Nanobody variants against a Polyangium transcription elongation factor

An exposed isoleucine on a helix lies at the heart of this site on a transcription elongation factor from Polyangium, with other nonpolar side chains beside it and lysines and arginines nearby. The binder is a nanobody, whose three variable loops are called CDR1, CDR2 and CDR3. Every structure and every effect on binding described here is computed, not measured.

Target sequence: MPEKKTIERARQDQREGKAPSTQAGEFVREEIEHVKEGKHGVKNPKQAIAIALSKARRAGVSVPPPAPGKAKERTRRQAKRDLEKGKKEGPLRKKAA

Starting nanobody: EVQLVESGGGLVQPGGSLTLSCAASGFTISDYVMAWYRQAPGKKRELVAGIVVGDVTFYADSVKGRFTISRDNAKNSVYLQMNSLRAEDTAVYYCAAESPPGYMGGDEDYWGQGTLVTVSS

Modelled complex:
């Protein structure tokens, strides 16, 4: 679960028109701090960053999935599922005008 | 073909500075987590610094405040500015392009051959 402050920072980024990469960076910052604090049992930044991207997508941040042929299809499908969940229920989802 | 080429290593006195460079070819660095690792003789390779999406940076505690990672996407290059160098910073420094699961670059990681930094009187 992303912390409230992470969601608030990403929402502010979104209100200011900042790119999805900037919004996702808030989630990466949180997960890196969690590794330093030992919270998730994650042993290295690579895993923390993967978790952060999944959380960002599920929160509604539009981080593109890996390109076809660049990653295993299972990985691509998971990224797409996260994006779809974020569009439907993410706290940062864009709502119809 | 993917290539990472480190440069800028050398011999420096304690308290001195060096700038390491990493030139990438065969891929776009903004699609990867770009990182510097180091390995001293007989030690495990350790993360030094990384730069990720949104230009978020992170550092090992031992180098925080002394080292700065940056990137230049137009030159497809990553840099490590090392200040206030100490004897314990002596190591081979490696540039890495890492692609965590679900990151934009895909499933493969890439590594350079390394550049030696020696901090000695």
């Amino acid at each position: 679960m992303p912390e409230k402050k992470t969601i608030e920072r990403a929402r502010q980024d979104q209100r200011e028109g900042k790119a999805p990469s900037t919004q996702a960076g808030e989630f990466v910052r949180e997960e890196i701090e969690h590794v330093k604090e030992g919270k998730h049992g994650v042993k290295n930044p690579k895993q923390a960053i993967a978790i952060a991207l999944s959380k960002a997508r599920r929160a509604g941040v539009s981080v593109p999935p890996p390109a076809p042929g660049k990653a295993k299809e299972r990985t691509r499908r998971q990224a797409k599922r996260d994006l779809e969940k974020g569009k439907k229920e993410g706290p940062l989802r864009k709502k119809a005008a | 073909e993917v290539q990472l080429v480190e440069s800028g290593g050398g011999l420096v006195q304690p308290g001195g500075s060096l700038t390491l460079s990493c030139a990438a070819s065969g891929f776009t660095i903004s699609d990867y987590v770009m990182a510097w690792y180091r390995q001293a003789p007989g030690k495990k390779r350790e993360l030094v610094a990384g730069i990720v999406v949104g230009d978020v940076t992170f550092y090992a505690d031992s180098v925080k405040g002394r080292f700065t990672i940056s990137r230049d996407n137009a030159k497809n290059s990553v840099y490590l500015q090392m200040n206030s160098l100490r004897a314990e910073d002596t190591a081979v420094y490696y540039c890495a392009a890492e692609s965590p699961p679900g990151y934009m670059g895909g499933d493969e990681d890439y590594w350079g051959q390394g550049t030696l930094v020696t901090v000695s009187s």

Residues are numbered sequentially along each chain, not by an antibody scheme, which makes the target's isoleucine Ile49. Each mutant is a nanobody made from the running best and compared with it, and a substitution is carried forward only where stated.

1. What does tryptophan in place of Val56, in CDR2, do to the starting design? Result: It is predicted to be harmful. The valine rests against Gly25 and Arg29 on a target helix, whereas the mutant cannot be placed on the target with confidence. Glycine lets a partner come very close to a helix, and that approach probably leaves too little room for an indole ring.

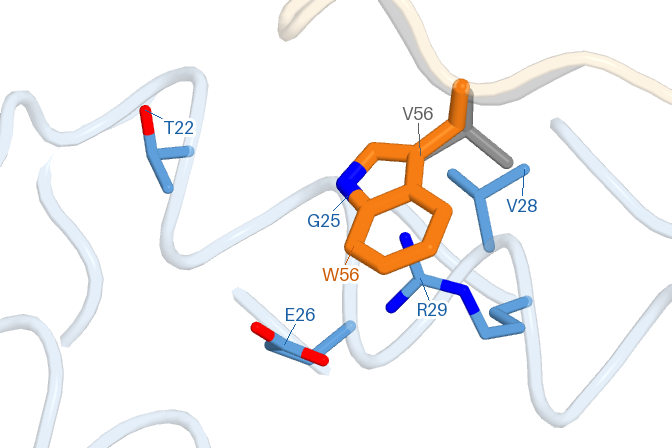
Tryptophan in place of Val56, overlaid on the earlier design's pose near target Gly25, Val28 and Arg29, with the old side chain gray, the new one orange and target residues blue. Here and below, any dashes link polar atoms that lie close in one sampled model; the description keeps to bonds found in a majority of the models.

2. How does the nanobody fare with tryptophan in place of Asp107, in CDR3? Result: The substitution is computed to be strongly unfavorable. The aspartate lies against target Ala71, shares a backbone hydrogen bond with target Lys70 and bonds to the backbone of target Lys72. No reliable pose emerges for the mutant. A small hydrogen-bond acceptor seems to suit this lysine-rich loop much better than a bulky aromatic.

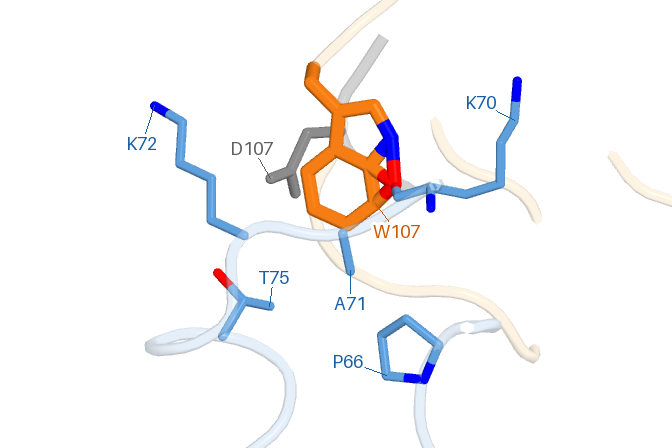
Tryptophan in place of Asp107, with target Lys70, Ala71 and Lys72.

3. What follows from phenylalanine in place of Pro100, also in CDR3? Result: A harmful effect is predicted. Proline fits against the target helix at Lys46, Ile49 and Ala50, and with phenylalanine the binding geometry becomes uncertain. The larger ring may crowd the helix, and the loop may also miss the stiffness that proline provides.

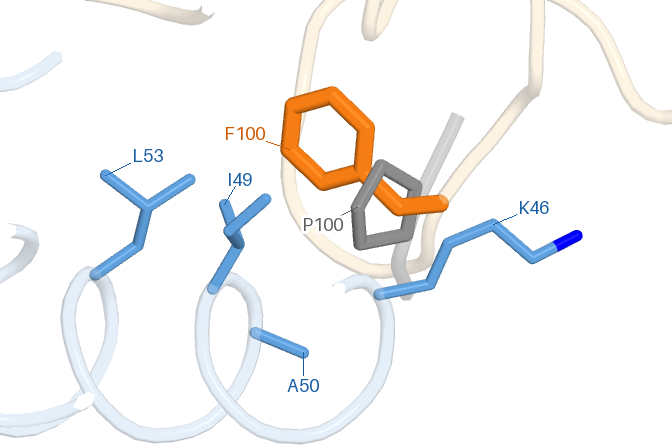
Phenylalanine in place of Pro100, beside target Lys46, Ile49, Ala50 and Leu53.

4. One step along CDR3, what is the effect of tryptophan in place of Pro101? Result: This mutant is computed to be unfavorable. The proline touches target Ala50, but the mutant yields no dependable complex from which to read new contacts. Packing against an alanine brings the loop near the helix backbone, where tryptophan is plausibly too big.

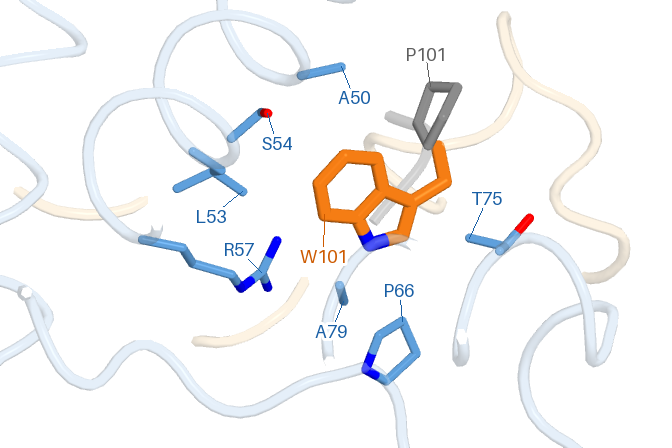
Tryptophan in place of Pro101, near target Ala50, Leu53 and Arg57.

5. What happens with aspartate in place of Tyr59, in CDR2? Result: It is predicted to be helpful, and the mutant becomes the running best. Both side chains only graze target Lys36, but the nanobody's Lys64 no longer sits close to that lysine. Relief of repulsion between positive charges could explain the gain, although the evidence is indirect.

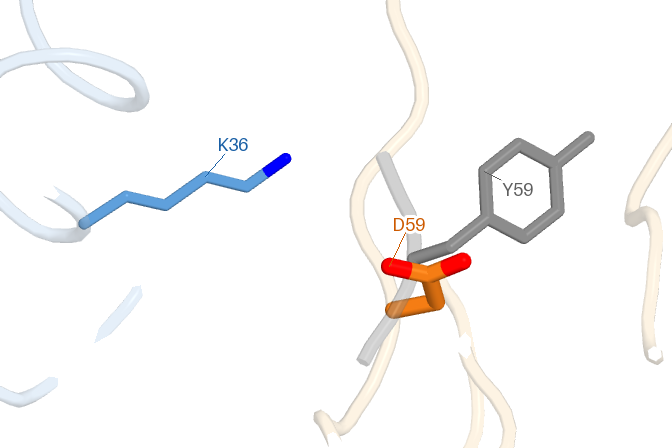
Aspartate in place of Tyr59, with target Lys36.

6. How does alanine in place of Met104, in CDR3, compare with the running best? Result: The substitution is predicted to be harmful. Methionine reaches Val63 in a target loop, while alanine makes no lasting contact with the target. A lone methyl group appears too short to preserve this hydrophobic packing.

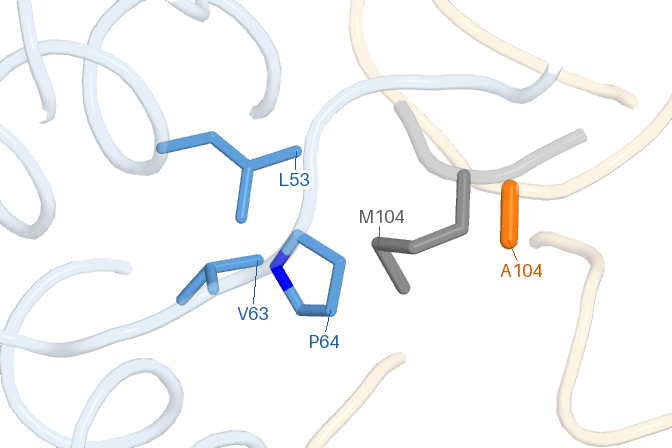
Alanine in place of Met104, near target Leu53, Val63 and Pro64.

7. What comes of aspartate in place of Gly102, in CDR3? Result: It is computed to be highly unfavorable. The glycine backbone forms a hydrogen bond with target Arg57. Aspartate could in principle pair with that arginine, yet the mutant has no convincing placement on the target. The loop may need a backbone shape or a tight clearance that glycine allows and aspartate does not.

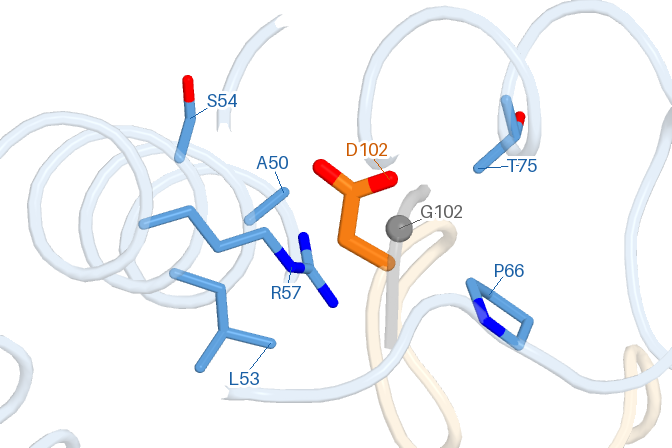
Aspartate in place of Gly102, near target Leu53, Ser54 and Arg57.

8. In CDR2, what does methionine in place of Thr57 do? Result: It is predicted to be harmless but brings no clear gain, so threonine stays. Neither residue keeps a contact with the target, which suggests that the added hydrophobic length has nothing to rest against.

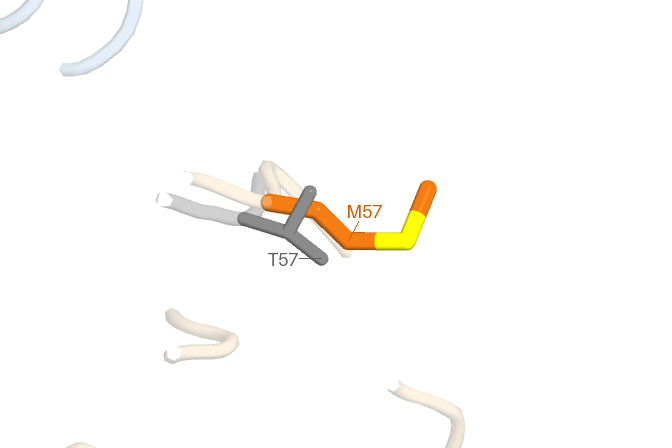
Methionine in place of Thr57, with no target residue near enough to show.

9. What is the outcome of alanine in place of Val56, in CDR2? Result: The prediction is that it is very harmful. Valine covers target Gly25 and Arg29, and trimming it leaves no trustworthy pose. Since tryptophan is also unfavorable here, the position seems to need an intermediate size, enough to fill the space over the glycine without overfilling it.

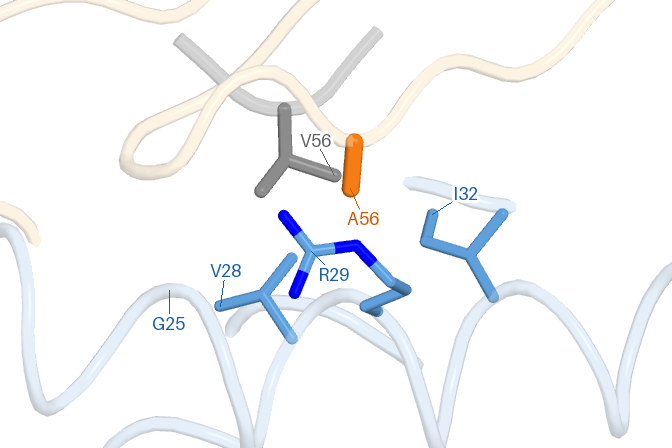
Alanine in place of Val56, beside target Gly25, Val28, Arg29 and Ile32.

10. How does the design respond to leucine in place of Val53, in CDR2? Result: The substitution is computed to be favorable and joins Asp59 in the running best. Leucine keeps the valine's contacts with target Ser21 and Ala24 and also reaches target Val63. Its extra carbon probably helps it span the gap between helix and loop, burying more nonpolar surface.

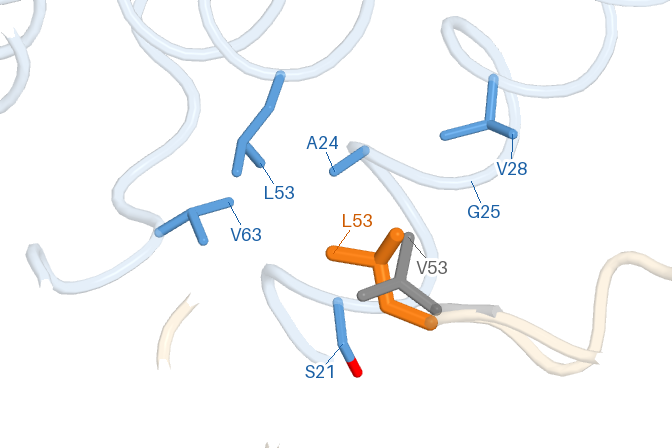
Leucine in place of Val53, with target Ser21, Ala24 and Val63.

11. Next door in CDR2, what about histidine in place of Gly54? Result: This is predicted to be harmful. Glycine makes a backbone-to-backbone hydrogen bond with target Ser21, whereas histidine only brushes target Ser21 and Thr22. The nanobody's Met104 also loses its contact with target Val63. Adding a side chain likely displaces the turn, with effects that extend to CDR3.

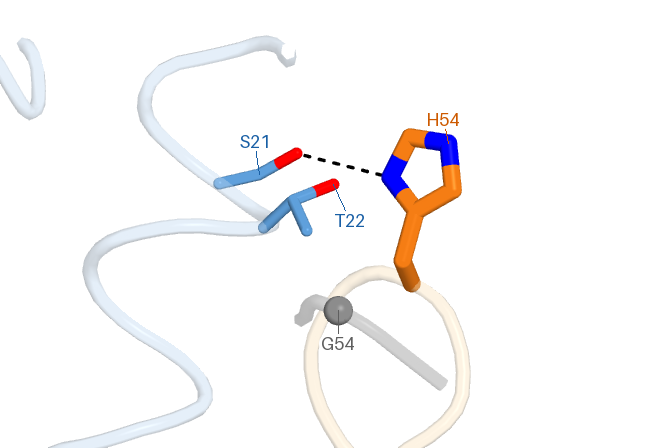
Histidine in place of Gly54, beside target Ser21 and Thr22.

12. What effect does valine in place of Met104 have in CDR3? Result: It is computed to be strongly unfavorable. The methionine's packing against target Val63 disappears and valine finds no stable partner, although the nanobody's Leu53 now meets the target's own Leu53. Hydrophobicity without reach seems insufficient. The contacts do not explain why the penalty is larger than with alanine.

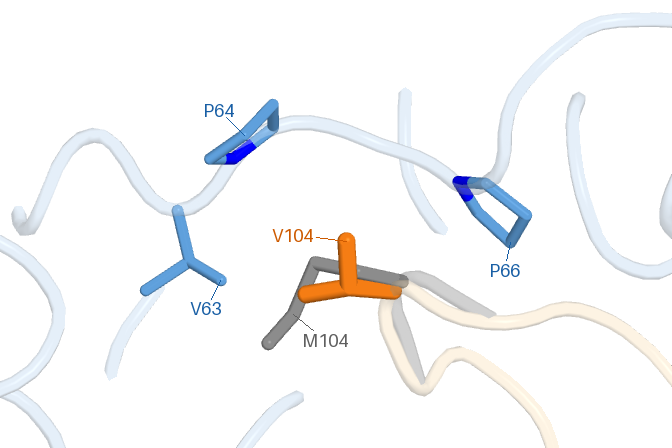
Valine in place of Met104, near target Val63, Pro64 and Pro66.

13. With Leu53 and Asp59 now in the nanobody, how does phenylalanine in place of Pro100 fare? Result: In this background it is predicted to be very harmful. The ring keeps the proline's contacts with target Lys46 and Ile49 and adds target Leu53. The backbone of nanobody Ser99 gains a hydrogen bond to target Lys46, and nanobody Tyr103 reaches target Val63. However, the nanobody's Phe58 and Tyr103 both leave target Ile49, and its Val52 leaves target Val28. The ring appears to pry its neighbors off the center of the site, at a cost the new contacts do not repay.

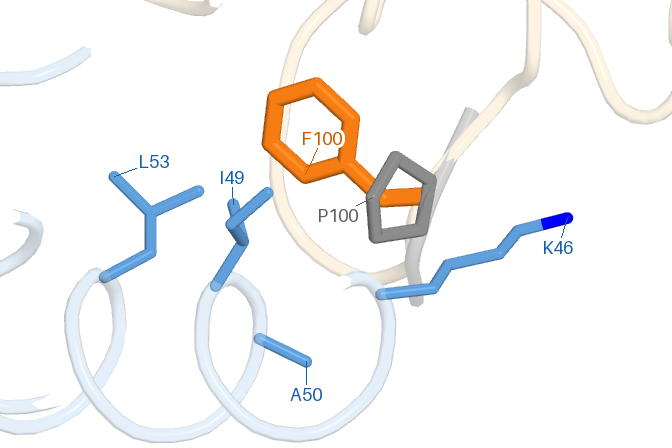
Phenylalanine in place of Pro100, with target Lys46, Ile49 and Leu53.

14. What does tryptophan in place of Phe58 do in CDR2? Result: An unfavorable effect is computed. Either ring lies against target Ile32, Pro45 and Ile49, so the local contacts do not account for the difference. Farther away, nanobody Met104 parts from target Val63, which may mean that the larger ring shifts how the nanobody sits.

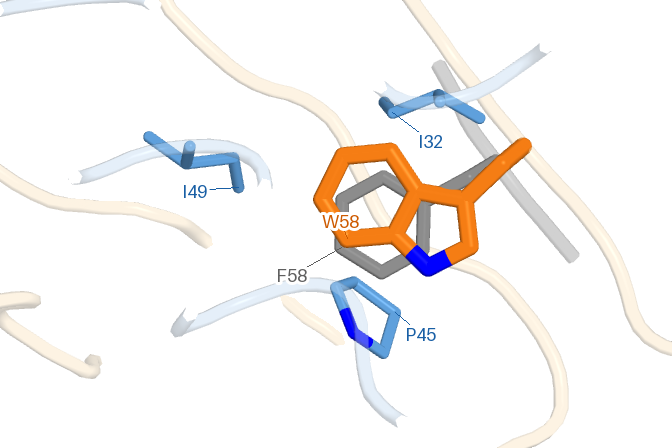
Tryptophan in place of Phe58, beside target Ile32, Pro45 and Ile49.

15. How does the mutant with proline in place of Met104, in CDR3, compare? Result: Proline is predicted to be harmful. It gives up the contact with target Val63 for a glancing touch on target Pro66. Alanine, valine and proline all lose the same contact, supporting the idea that methionine's long, flexible chain is what matters.

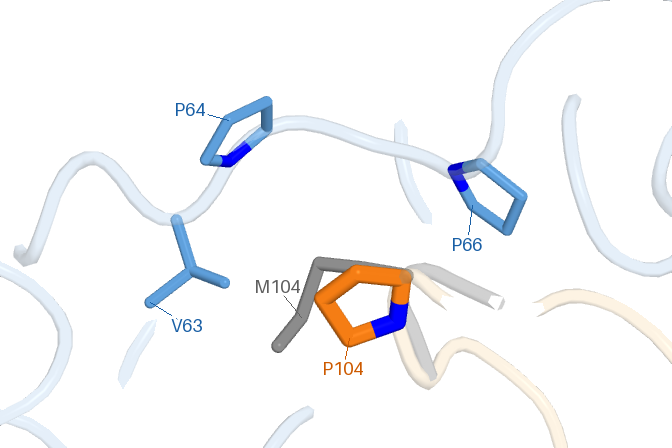
Proline in place of Met104, near target Val63, Pro64 and Pro66.

16. In CDR1, what follows from methionine in place of Val33? Result: It is predicted to be helpful and is carried forward in the running best. Valine touches only target Ile49, while methionine covers both that residue and target Pro45. Nanobody Val52 loses its contact with target Val28, but broader coverage of the central hydrophobic patch apparently outweighs the loss.

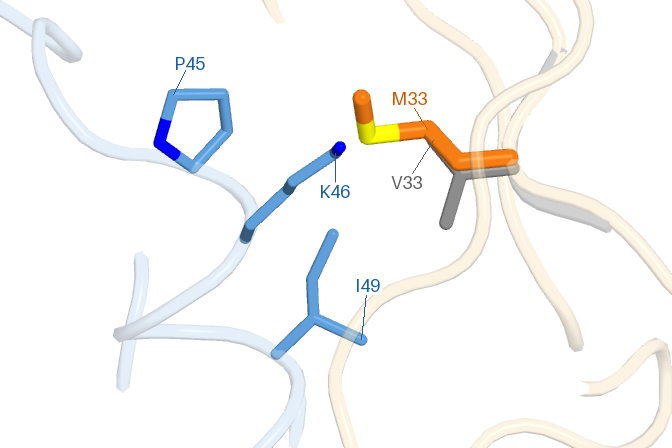
Methionine in place of Val33, with target Pro45, Lys46 and Ile49.

17. What happens with aspartate in place of Tyr103, in CDR3? Result: The mutant is computed to be highly unfavorable. The tyrosine lies across target Ile49 and Leu53, and with aspartate no well-defined complex is found. The likely cause is that a broad aromatic surface gives way to a charge, which is costly to bury against nonpolar side chains.

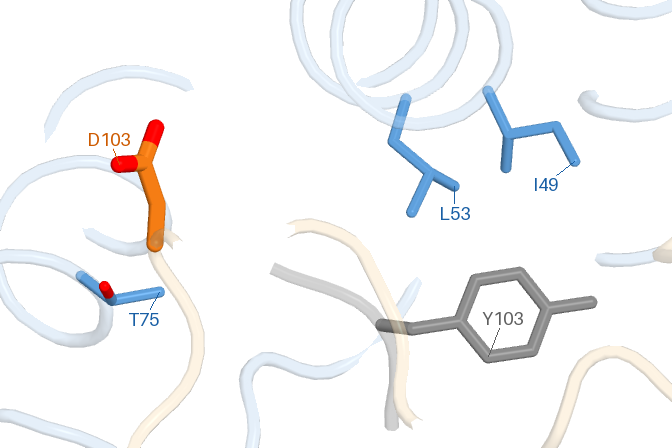
Aspartate in place of Tyr103, overlaid on the earlier design's pose near target Ile49, Leu53 and Thr75.

18. What is the effect of tyrosine in place of Asp59, which restores the starting residue in CDR2? Result: The reversal is predicted to be harmless, ranking about level with the running best, and aspartate stays. Neither residue holds a contact with the target here, though nanobody Met33 gains one with target Lys46. The earlier advantage of aspartate may therefore depend on the rest of the sequence, in a way the contacts do not resolve.

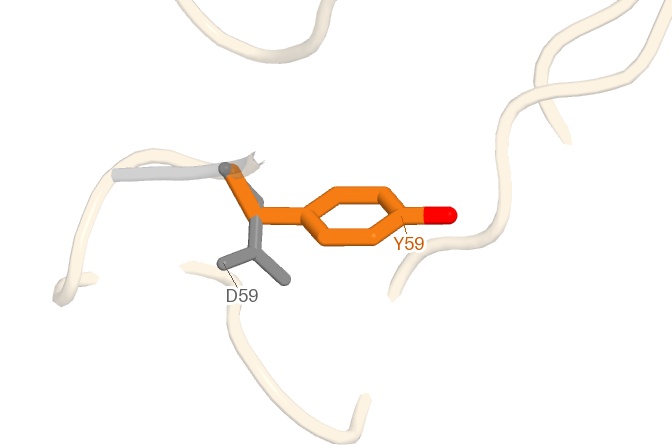
Tyrosine in place of Asp59, with no target residue near enough to show.

The best design of the series has methionine in place of Val33, leucine in place of Val53 and aspartate in place of Tyr59. Its predicted binding ranks far above that of the start, and its interface is modelled with moderate confidence.

Best nanobody: EVQLVESGGGLVQPGGSLTLSCAASGFTISDYMMAWYRQAPGKKRELVAGIVLGDVTFDADSVKGRFTISRDNAKNSVYLQMNSLRAEDTAVYYCAAESPPGYMGGDEDYWGQGTLVTVSS

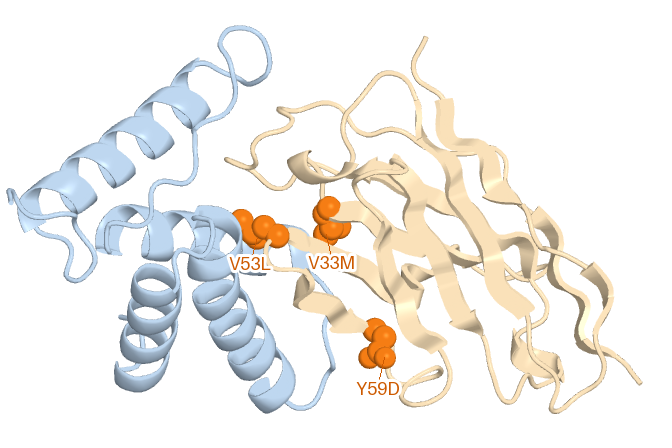
The whole final complex, with the target pale blue, the nanobody pale orange and the side chains that differ from the start as orange spheres.

Against this target, the predictions favor closely fitted nonpolar side chains around its Ile49 and the neighboring Pro45, Ala50 and Leu53. The nanobody supplies them with methionine at 33, phenylalanine at 58, compact prolines at 100 and 101, and tyrosine at 103. Along the target helix from Ser21 to Arg29, the preferred nanobody residues are leucine at 53 and a medium-sized valine at 56, while a long methionine at 104 reaches target Val63.

Polar contacts border this core. The predictions favor keeping the nanobody's Gly54 and Gly102, whose backbones bond to target Ser21 and Arg57 respectively, and its Asp107 against the target loop from Lys70 to Lys72. Nanobody Glu98 and Asp109 form modelled salt bridges with target Lys46, though no mutant tests them. Positions 57 and 59 make little or no contact and appear more tolerant.

What the predictions advise against in the nanobody is a larger aromatic residue at 56, 58, 100, 101 or 107, a shorter side chain at 56 or 104, a replacement for either bonding glycine, or a negative charge at 103. They favor modest hydrophobic extensions, as at 33 and 53, that keep a residue's existing contacts and reach a little farther.